The starting design was a 94-residue minibinder against a HEPN domain-containing protein from the Asgard group.

Target sequence: MFDTEEYNRWMNEANNTFKSAIVDKENGFYNWCCFKCHQAAEFAIKALLYGLGSTPFGNSLTKMVNDLKNQKMNVSLILTSCKKLDLHYIPSRYPNAHPTGSPFEYHDEKIAGDALENAKKILDFVEENKK

Starting design: MRLIIEVEGEELSMDIENDDDLYEFVKEIVDKIKSSFEGGEKIEVDVDKLFNFAKENVEKYQNGEISDQEFGGKAIQFLSMVYTQVEEWLKANQ

Modelled complex:
């Protein structure tokens, strides 16, 4: 049975986070925009997984979307979006990706715009596949 | 020079002494990304374009023109370029 109450709780967070990411991009906070795009997508995928009665683990969009595939959902439409957004979450294994919390060195308006587009695709996918 | 990058949850590394080494490393990264997609061996990307981007930034880093932090950002940009080419190929071949 689909848990609509749990789904709505997480999806509300996803939508609010996505709106906040747009504001960050508009104000030149491109690193925060990208981070929030990852967070919004995470909340949306978790909303669908929790609605289906699954218990998602971690923060990897790619790994969580594979759990949706195991639930016989066609995730091919968002797989590249998940992989691209996961690049914005990778904390310490990459040389100098975010070594000191000085994130503005990597992010620009184009990167933030791409992140918003990818997050939007994921949010729309989740809304369309709500049971 | 030893290059290290995390791709698809796996750490890849190679000692780069010349352009052929770098080209091989770029292909290894591309192949790792392609294998993460169903039927990924059929996906075609412009490896020469990806190599030229990598070469330019490795040279700048070796010459001291960009910092460790900036070089890390170029690695992220490189990975994003590969995924974007994969996405474009998938759209064109659906």
């Amino acid at each position: 049975m689909f848990d609509t109450e749990e789904y709505n709780r997480w999806m509300n967070e996803a939508n609010n986070t996505f709106k906040s990411a747009i504001v960050d991009k508009e104000n030149g906070f491109y690193n925060w925009c990208c981070f929030k795009c990852h967070q919004a997508a995470e909340f949306a995928i978790k909303a669908l997984l929790y609605g289906l009665g699954s218990t998602p683990f971690g923060n990897s969009l790619t790994k969580m979307v594979n759990d949706l595939k195991n639930q016989k959902m066609n995730v091919s439409l968002i797989l590249t979006s998940c992989k691209k957004l996961d690049l914005h979450y990778i904390p310490s294994r990459y040389p100098n990706a975010h070594p000191t919390g000085s994130p503005f060195e990597y992010h620009d308006e184009k990167i933030a715009g791409d992140a918003l587009e990818n997050a939007k695709k994921i949010l729309d996918f989740v809304e369309e596949n709500k049971k | 020079m030893r290059l290290i990058i995390e791709v698809e949850g796996e750490e890849l590394s190679m000692d780069i002494e010349n352009d052929d080494d770098l080209y091989e490393f770029v292909k290894e990264i591309v192949d790792k990304i392609k294998s993460s997609f169903e039927g990924g061996e059929k996906i075609e990307v412009d490896v020469d374009k990806l190599f030229n981007f990598a070469k330019e930034n490795v040279e700048k880093y070796q010459n001291g023109e960009i910092s460790d932090q900036e070089f890390g950002g170029k690695a992220i940009q490189f990975l994003s370029m590969v995924y974007t080419q994969v996405e474009e190929w998938l759209k064109a071949n659906q």

The binder laid its third helix along a helical stretch of the target that includes Thr80, Lys83, Lys84 and Leu87. Its first helix and nearby loops approached the same patch, while its strands reached the target's Arg93 and Tyr94. All structures and binding outcomes here were computed, not measured.

Round 1 combined Glu8Gly/Glu11Asp/Asp68Lys. The binder's Glu8 and Glu11 had formed salt bridges with the target's Lys83 and Arg93, respectively, and Asp68 had rested against its Asn96. With the starting design as the point of comparison, the predicted outcome was a loss. None of the new residues held a steady contact, the pose shifted, and the binder's Glu6 left Arg93. The broken salt bridges may be responsible, though no substitution was tested alone.

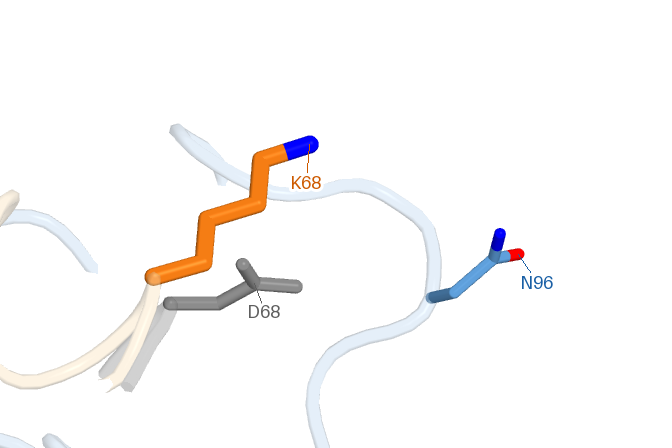
Asp68Lys beside the target's Asn96, with the old side chain gray, the new one orange and target residues blue. These views use one predicted model apiece and draw its polar contacts as dashes; a bond that most other predictions lack is treated as absent in the text.

Round 2 tried Tyr83Ala in the third helix, where the tyrosine lay against the target's Lys83 and Lys84. The consequence was greatly weakened predicted binding, with no reliable pose. An aromatic ring can cover the hydrocarbon stems of lysines, a job for which a methyl group is probably too small.

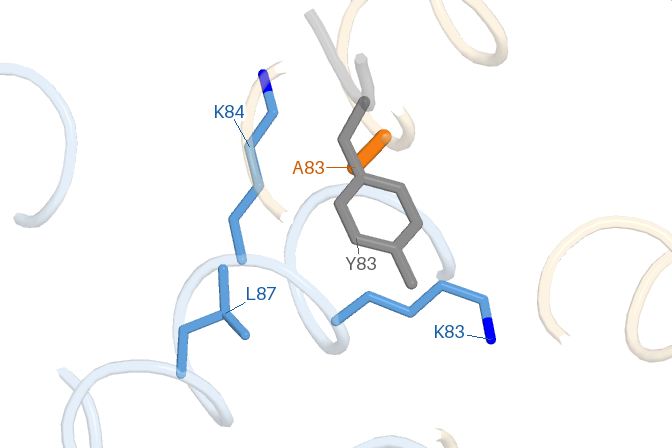
Tyr83Ala with the target's Lys83, Lys84 and Leu87.

Round 3 made Glu87Met, replacing a glutamate that touched the target's Thr80 and paired with its Lys121. With methionine in the sequence, predicted affinity was lower. The Thr80 contact survived, but the salt bridge vanished, the pose moved, and the binder's Glu6 slipped off the target's Arg93. An acid seems better suited to this lysine-rich surface.

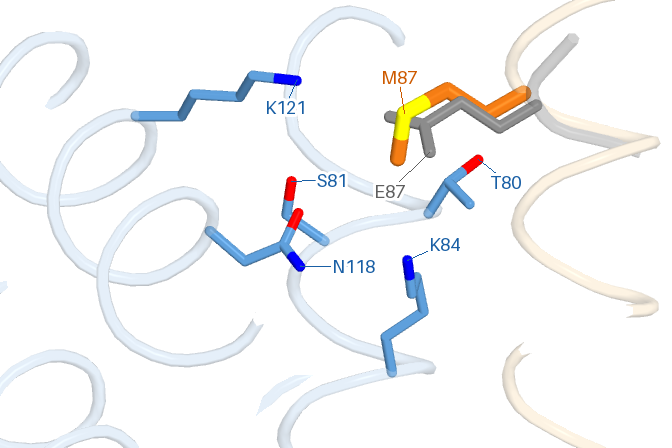
Glu87Met among the target's Thr80, Lys84 and Lys121.

Round 4 introduced Tyr83Lys, again replacing the ring on the target's Lys83 and Lys84. This mutant was expected to bind far less avidly than the current lead, still the starting design. No convincing pose emerged, probably because flat packing surface had given way to a positive charge among other positive charges.

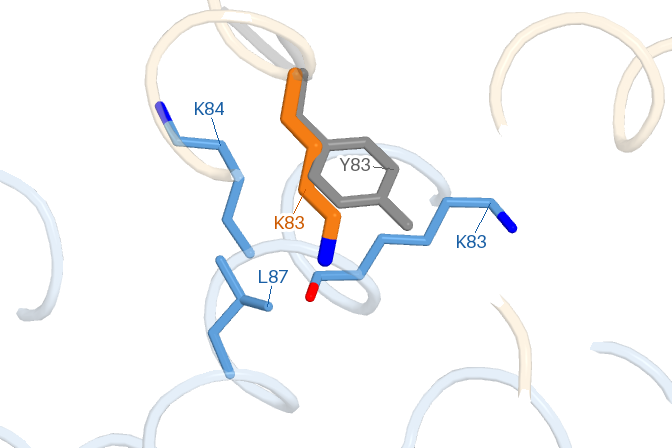
Tyr83Lys, laid onto the earlier design's pose, with the target's Lys83, Lys84 and Leu87.

Round 5 tested Phe37Glu in a binder loop, whose phenylalanine nestled against the target's Leu79, Thr80 and Lys83. The computed outcome was a loss, and the binder's placement became uncertain. Even with a lysine nearby, a carboxylate apparently could not replace the ring's nonpolar packing.

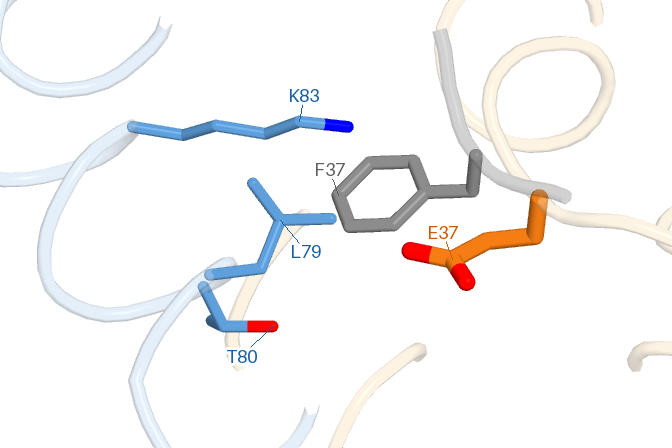
Phe37Glu with the target's Leu79, Thr80 and Lys83.

Round 6 used Ile5Val to shorten a first-strand side chain that leaned on the target's Tyr94. Predicted binding was preserved. Valine made no lasting contact and the pose shifted, suggesting that the Tyr94 contact had contributed little. Isoleucine stayed in the lead.

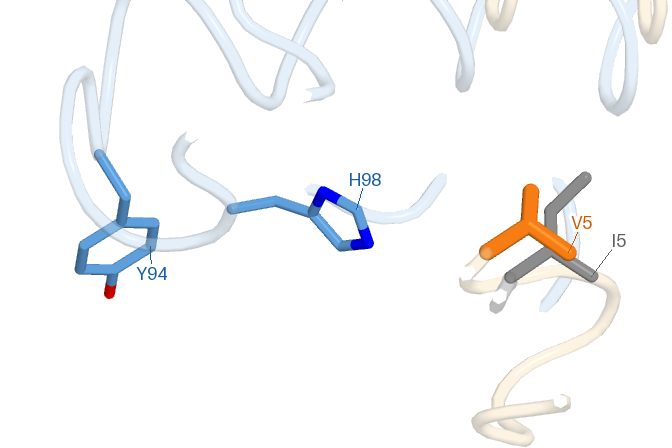
Ile5Val near the target's Tyr94 and His98.

Round 7 made Ser36Ala in the first helix, removing a hydroxyl that hydrogen-bonded to the target's Lys83. Modelled affinity was essentially unchanged. Alanine only grazed the lysine, so the hydrogen bond appeared dispensable, perhaps because water could replace it. The substitution was not kept.

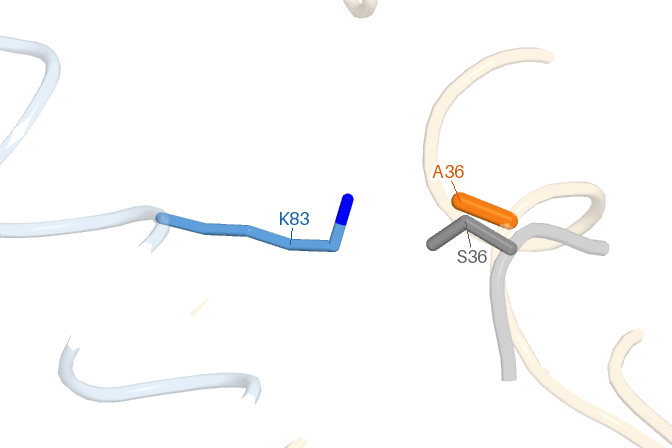
Ser36Ala beside the target's Lys83.

Round 8 combined Phe37Trp/Ile76Met/Tyr83Asp. The two original rings flanked the target's Lys83, while the binder's Ile76 brushed its Leu87. The mutant was predicted to bind much less avidly than the lead and had no dependable pose. Losing Tyr83 could suffice to explain this, so the round says little about the other two substitutions.

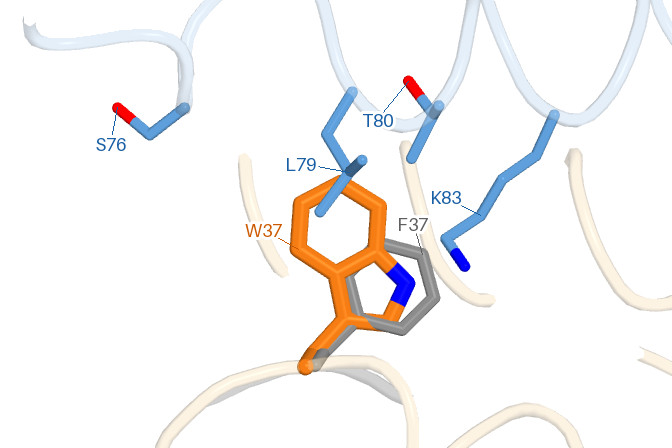
Phe37Trp, laid onto the earlier design's pose, with the target's Leu79, Thr80 and Lys83.

Round 9 tried Tyr83Trp, setting a larger ring where tyrosine had covered the target's Lys83 and Lys84. The predicted result was a large loss, without a trustworthy pose. Aromatic character alone was not enough. Taken with alanine and lysine, this suggests that the site depends on tyrosine's particular size and shape.

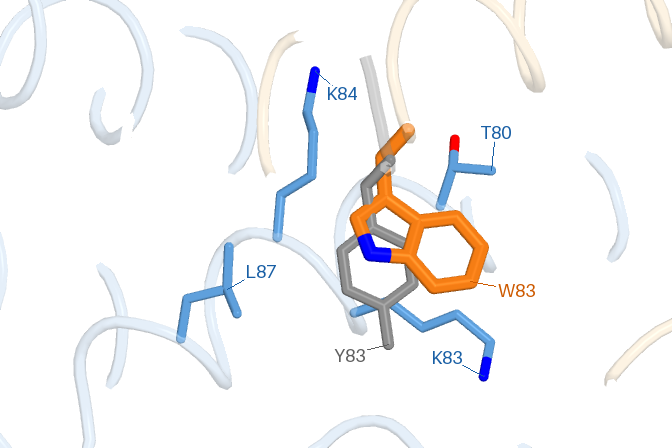
Tyr83Trp with the target's Thr80, Lys83, Lys84 and Leu87.

Round 10 brought Glu6Lys/Phe37Val/Asp68Glu. The old residues had touched, in turn, the target's Arg93, its Leu79/Thr80/Lys83 patch and its Asn96. Computed binding weakened sharply, and no clear pose was found. Removing the ring and placing a lysine near an arginine are both plausible causes, but they cannot be separated here.

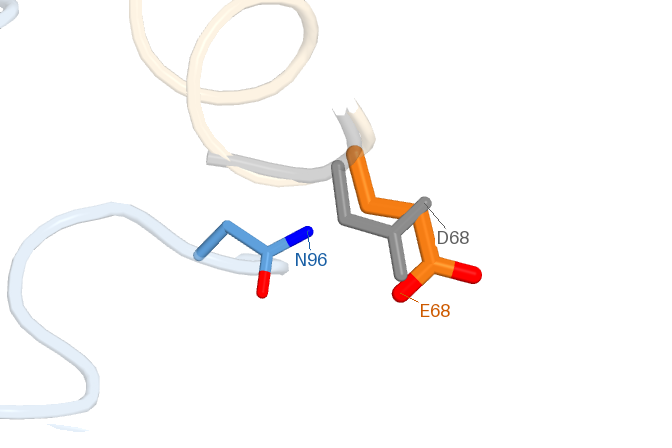
Asp68Glu, laid onto the earlier design's pose, beside the target's Asn96.

Round 11 made Phe37Tyr, adding a hydroxyl to the ring against the target's Leu79, Thr80 and Lys83. With tyrosine in place, predicted affinity was far higher, and this variant became the current lead. In a shifted pose, the ring still lay on Leu79 and Lys83, and the residue now hydrogen-bonded to Thr80. Tyrosine probably suits this mixed patch by supplying a polar partner while keeping the packing that glutamate gave up.

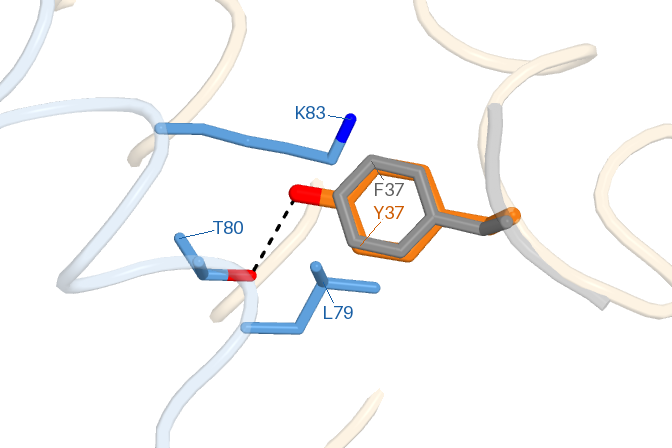
Phe37Tyr with the target's Leu79, Thr80 and Lys83.

Round 12 tested Ile76Leu at a third-helix position in faint contact with the target's Leu87. The mutant was expected to bind about as well as the new lead. Leucine touched Leu87 just as lightly, so branching seemed to matter little, and isoleucine was retained.

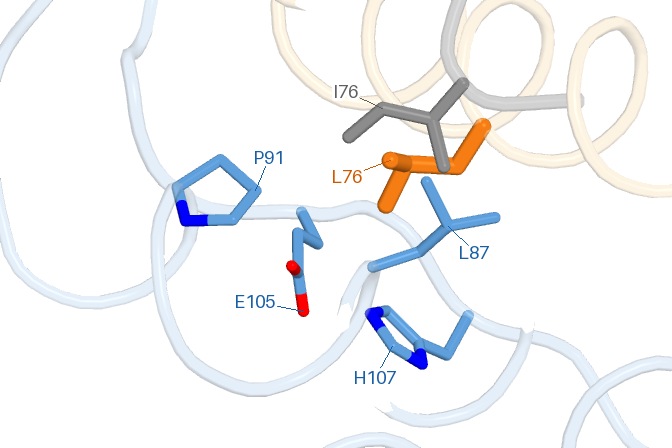
Ile76Leu near the target's Leu87, Pro91, Glu105 and His107.

Round 13 introduced Leu90Tyr, where the leucine skimmed the target's Thr80. Against the lead, the predicted outcome was a wash, and the substitution was dropped. Tyrosine found no steady partner. Elsewhere, the binder's Glu38 gained a salt bridge to the target's Lys69, while its Glu6 lost one to Arg93 and its Glu87 left Thr80. These changes may have offset one another.

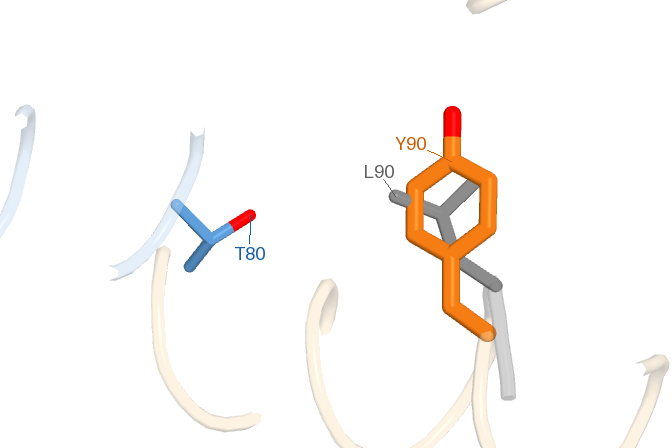
Leu90Tyr near the target's Thr80.

Round 14 combined Glu6Ser/Gln69Tyr/Gln77Val. In the lead, Glu6 formed a salt bridge with the target's Arg93, Gln69 rested on its Gly101, and Gln77 lightly touched its Tyr106 and Ile111. Predicted binding held about level, so the lead stood. Serine had no regular partner, tyrosine settled on the target's Pro103, and valine kept the same faint contacts. These positions seem tolerant, although opposing effects could have cancelled.

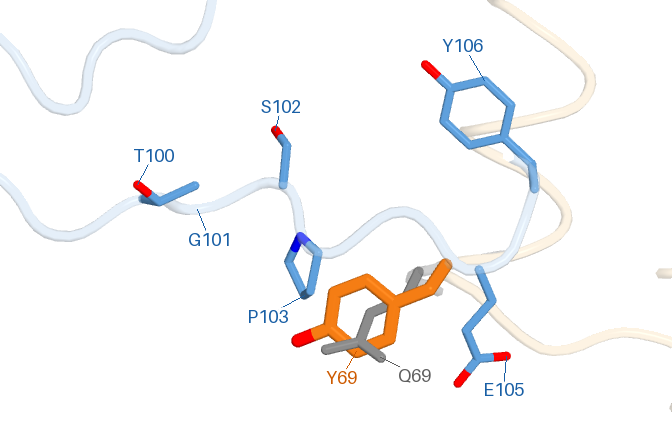
Gln69Tyr with the target's Gly101, Pro103, Glu105 and Tyr106.

Round 15 made Ile4Val/Thr84Asp/Val86Ala. The binder's Ile4 had touched the target's Ala97, Thr84 had hydrogen-bonded to its Lys84, and Val86 had no stable contact. With these in the sequence, modelled affinity was higher, and all three were carried forward. Asp84 formed a salt bridge with the target's Lys84, despite lying near its like-charged Asp114, while Val4 and Ala86 made no steady contacts. As the pose shifted, the binder's Glu38 paired with the target's Lys69, and its Glu6 and Glu87 lost their bridges to Arg93 and Lys121. The new charge pairs may explain the gain, but no single substitution can be credited.

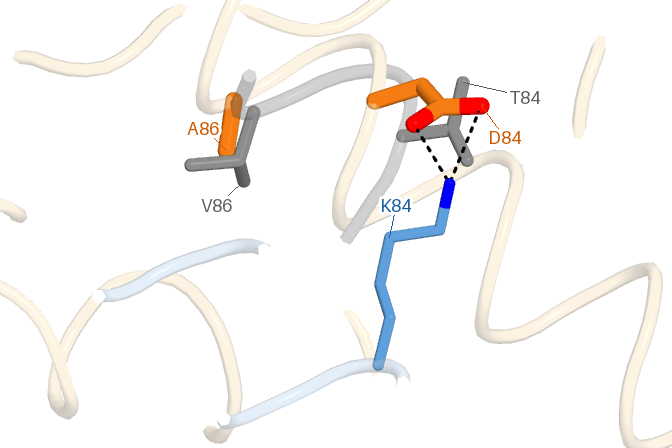
Thr84Asp and Val86Ala, with the target's Lys84.

Round 16 tried Glu8Lys/Tyr83Trp/Glu87Leu. Glu8 had paired with the target's Lys83, Tyr83 had lain across its Lys83, Lys84 and Leu87, and Glu87 had touched its Thr80. The mutant was predicted to bind far less avidly than the lead, and could not be placed reliably. Tryptophan alone had already produced such a result, and removing two acids beside a basic surface may have added to it.

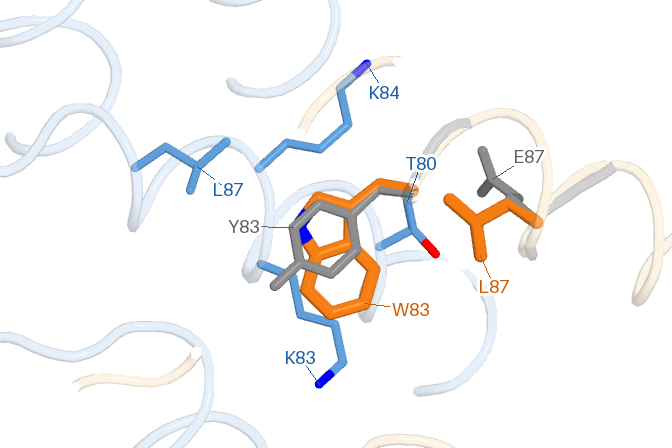
Tyr83Trp and Glu87Leu, laid onto the earlier design's pose, with the target's Thr80, Lys83, Lys84 and Leu87.

The best design overall came from round 15 and carried Ile4Val/Phe37Tyr/Thr84Asp/Val86Ala. It was predicted to bind far better than the start, with a confidently modelled interface.

Final design: MRLVIEVEGEELSMDIENDDDLYEFVKEIVDKIKSSYEGGEKIEVDVDKLFNFAKENVEKYQNGEISDQEFGGKAIQFLSMVYDQAEEWLKANQ

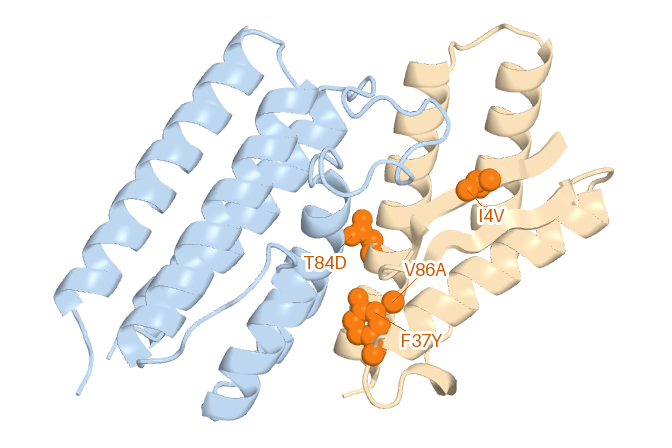
The whole final complex, with the target pale blue, the binder pale orange and side chains that differ from the start as orange spheres.

Against this target, the predictions favor two binder tyrosines around the target's Lys83. Tyr83 lies across the target's Lys83, Lys84 and Leu87, and every replacement tried went with a large predicted loss. Tyr37 packs against the target's Leu79 and Lys83 and hydrogen-bonds to its Thr80. Beside them, the binder's Ile76 and Leu79 give the target's Leu87 nonpolar cover.

Around this core, the predictions lean toward acids facing lysines: the binder's Glu8, Glu38 and Asp84 pair with the target's Lys83, Lys69 and Lys84, respectively, though none was tested alone. Glutamate was also preferred to methionine at binder position 87, even if its bridge to the target's Lys121 did not last. Binder positions 5, 36, 76 and 90 tolerated the single substitutions tried. The predictions argue against shrinking, enlarging or charging Tyr83, removing the ring at position 37, and, more tentatively, adding positive charge opposite this basic surface.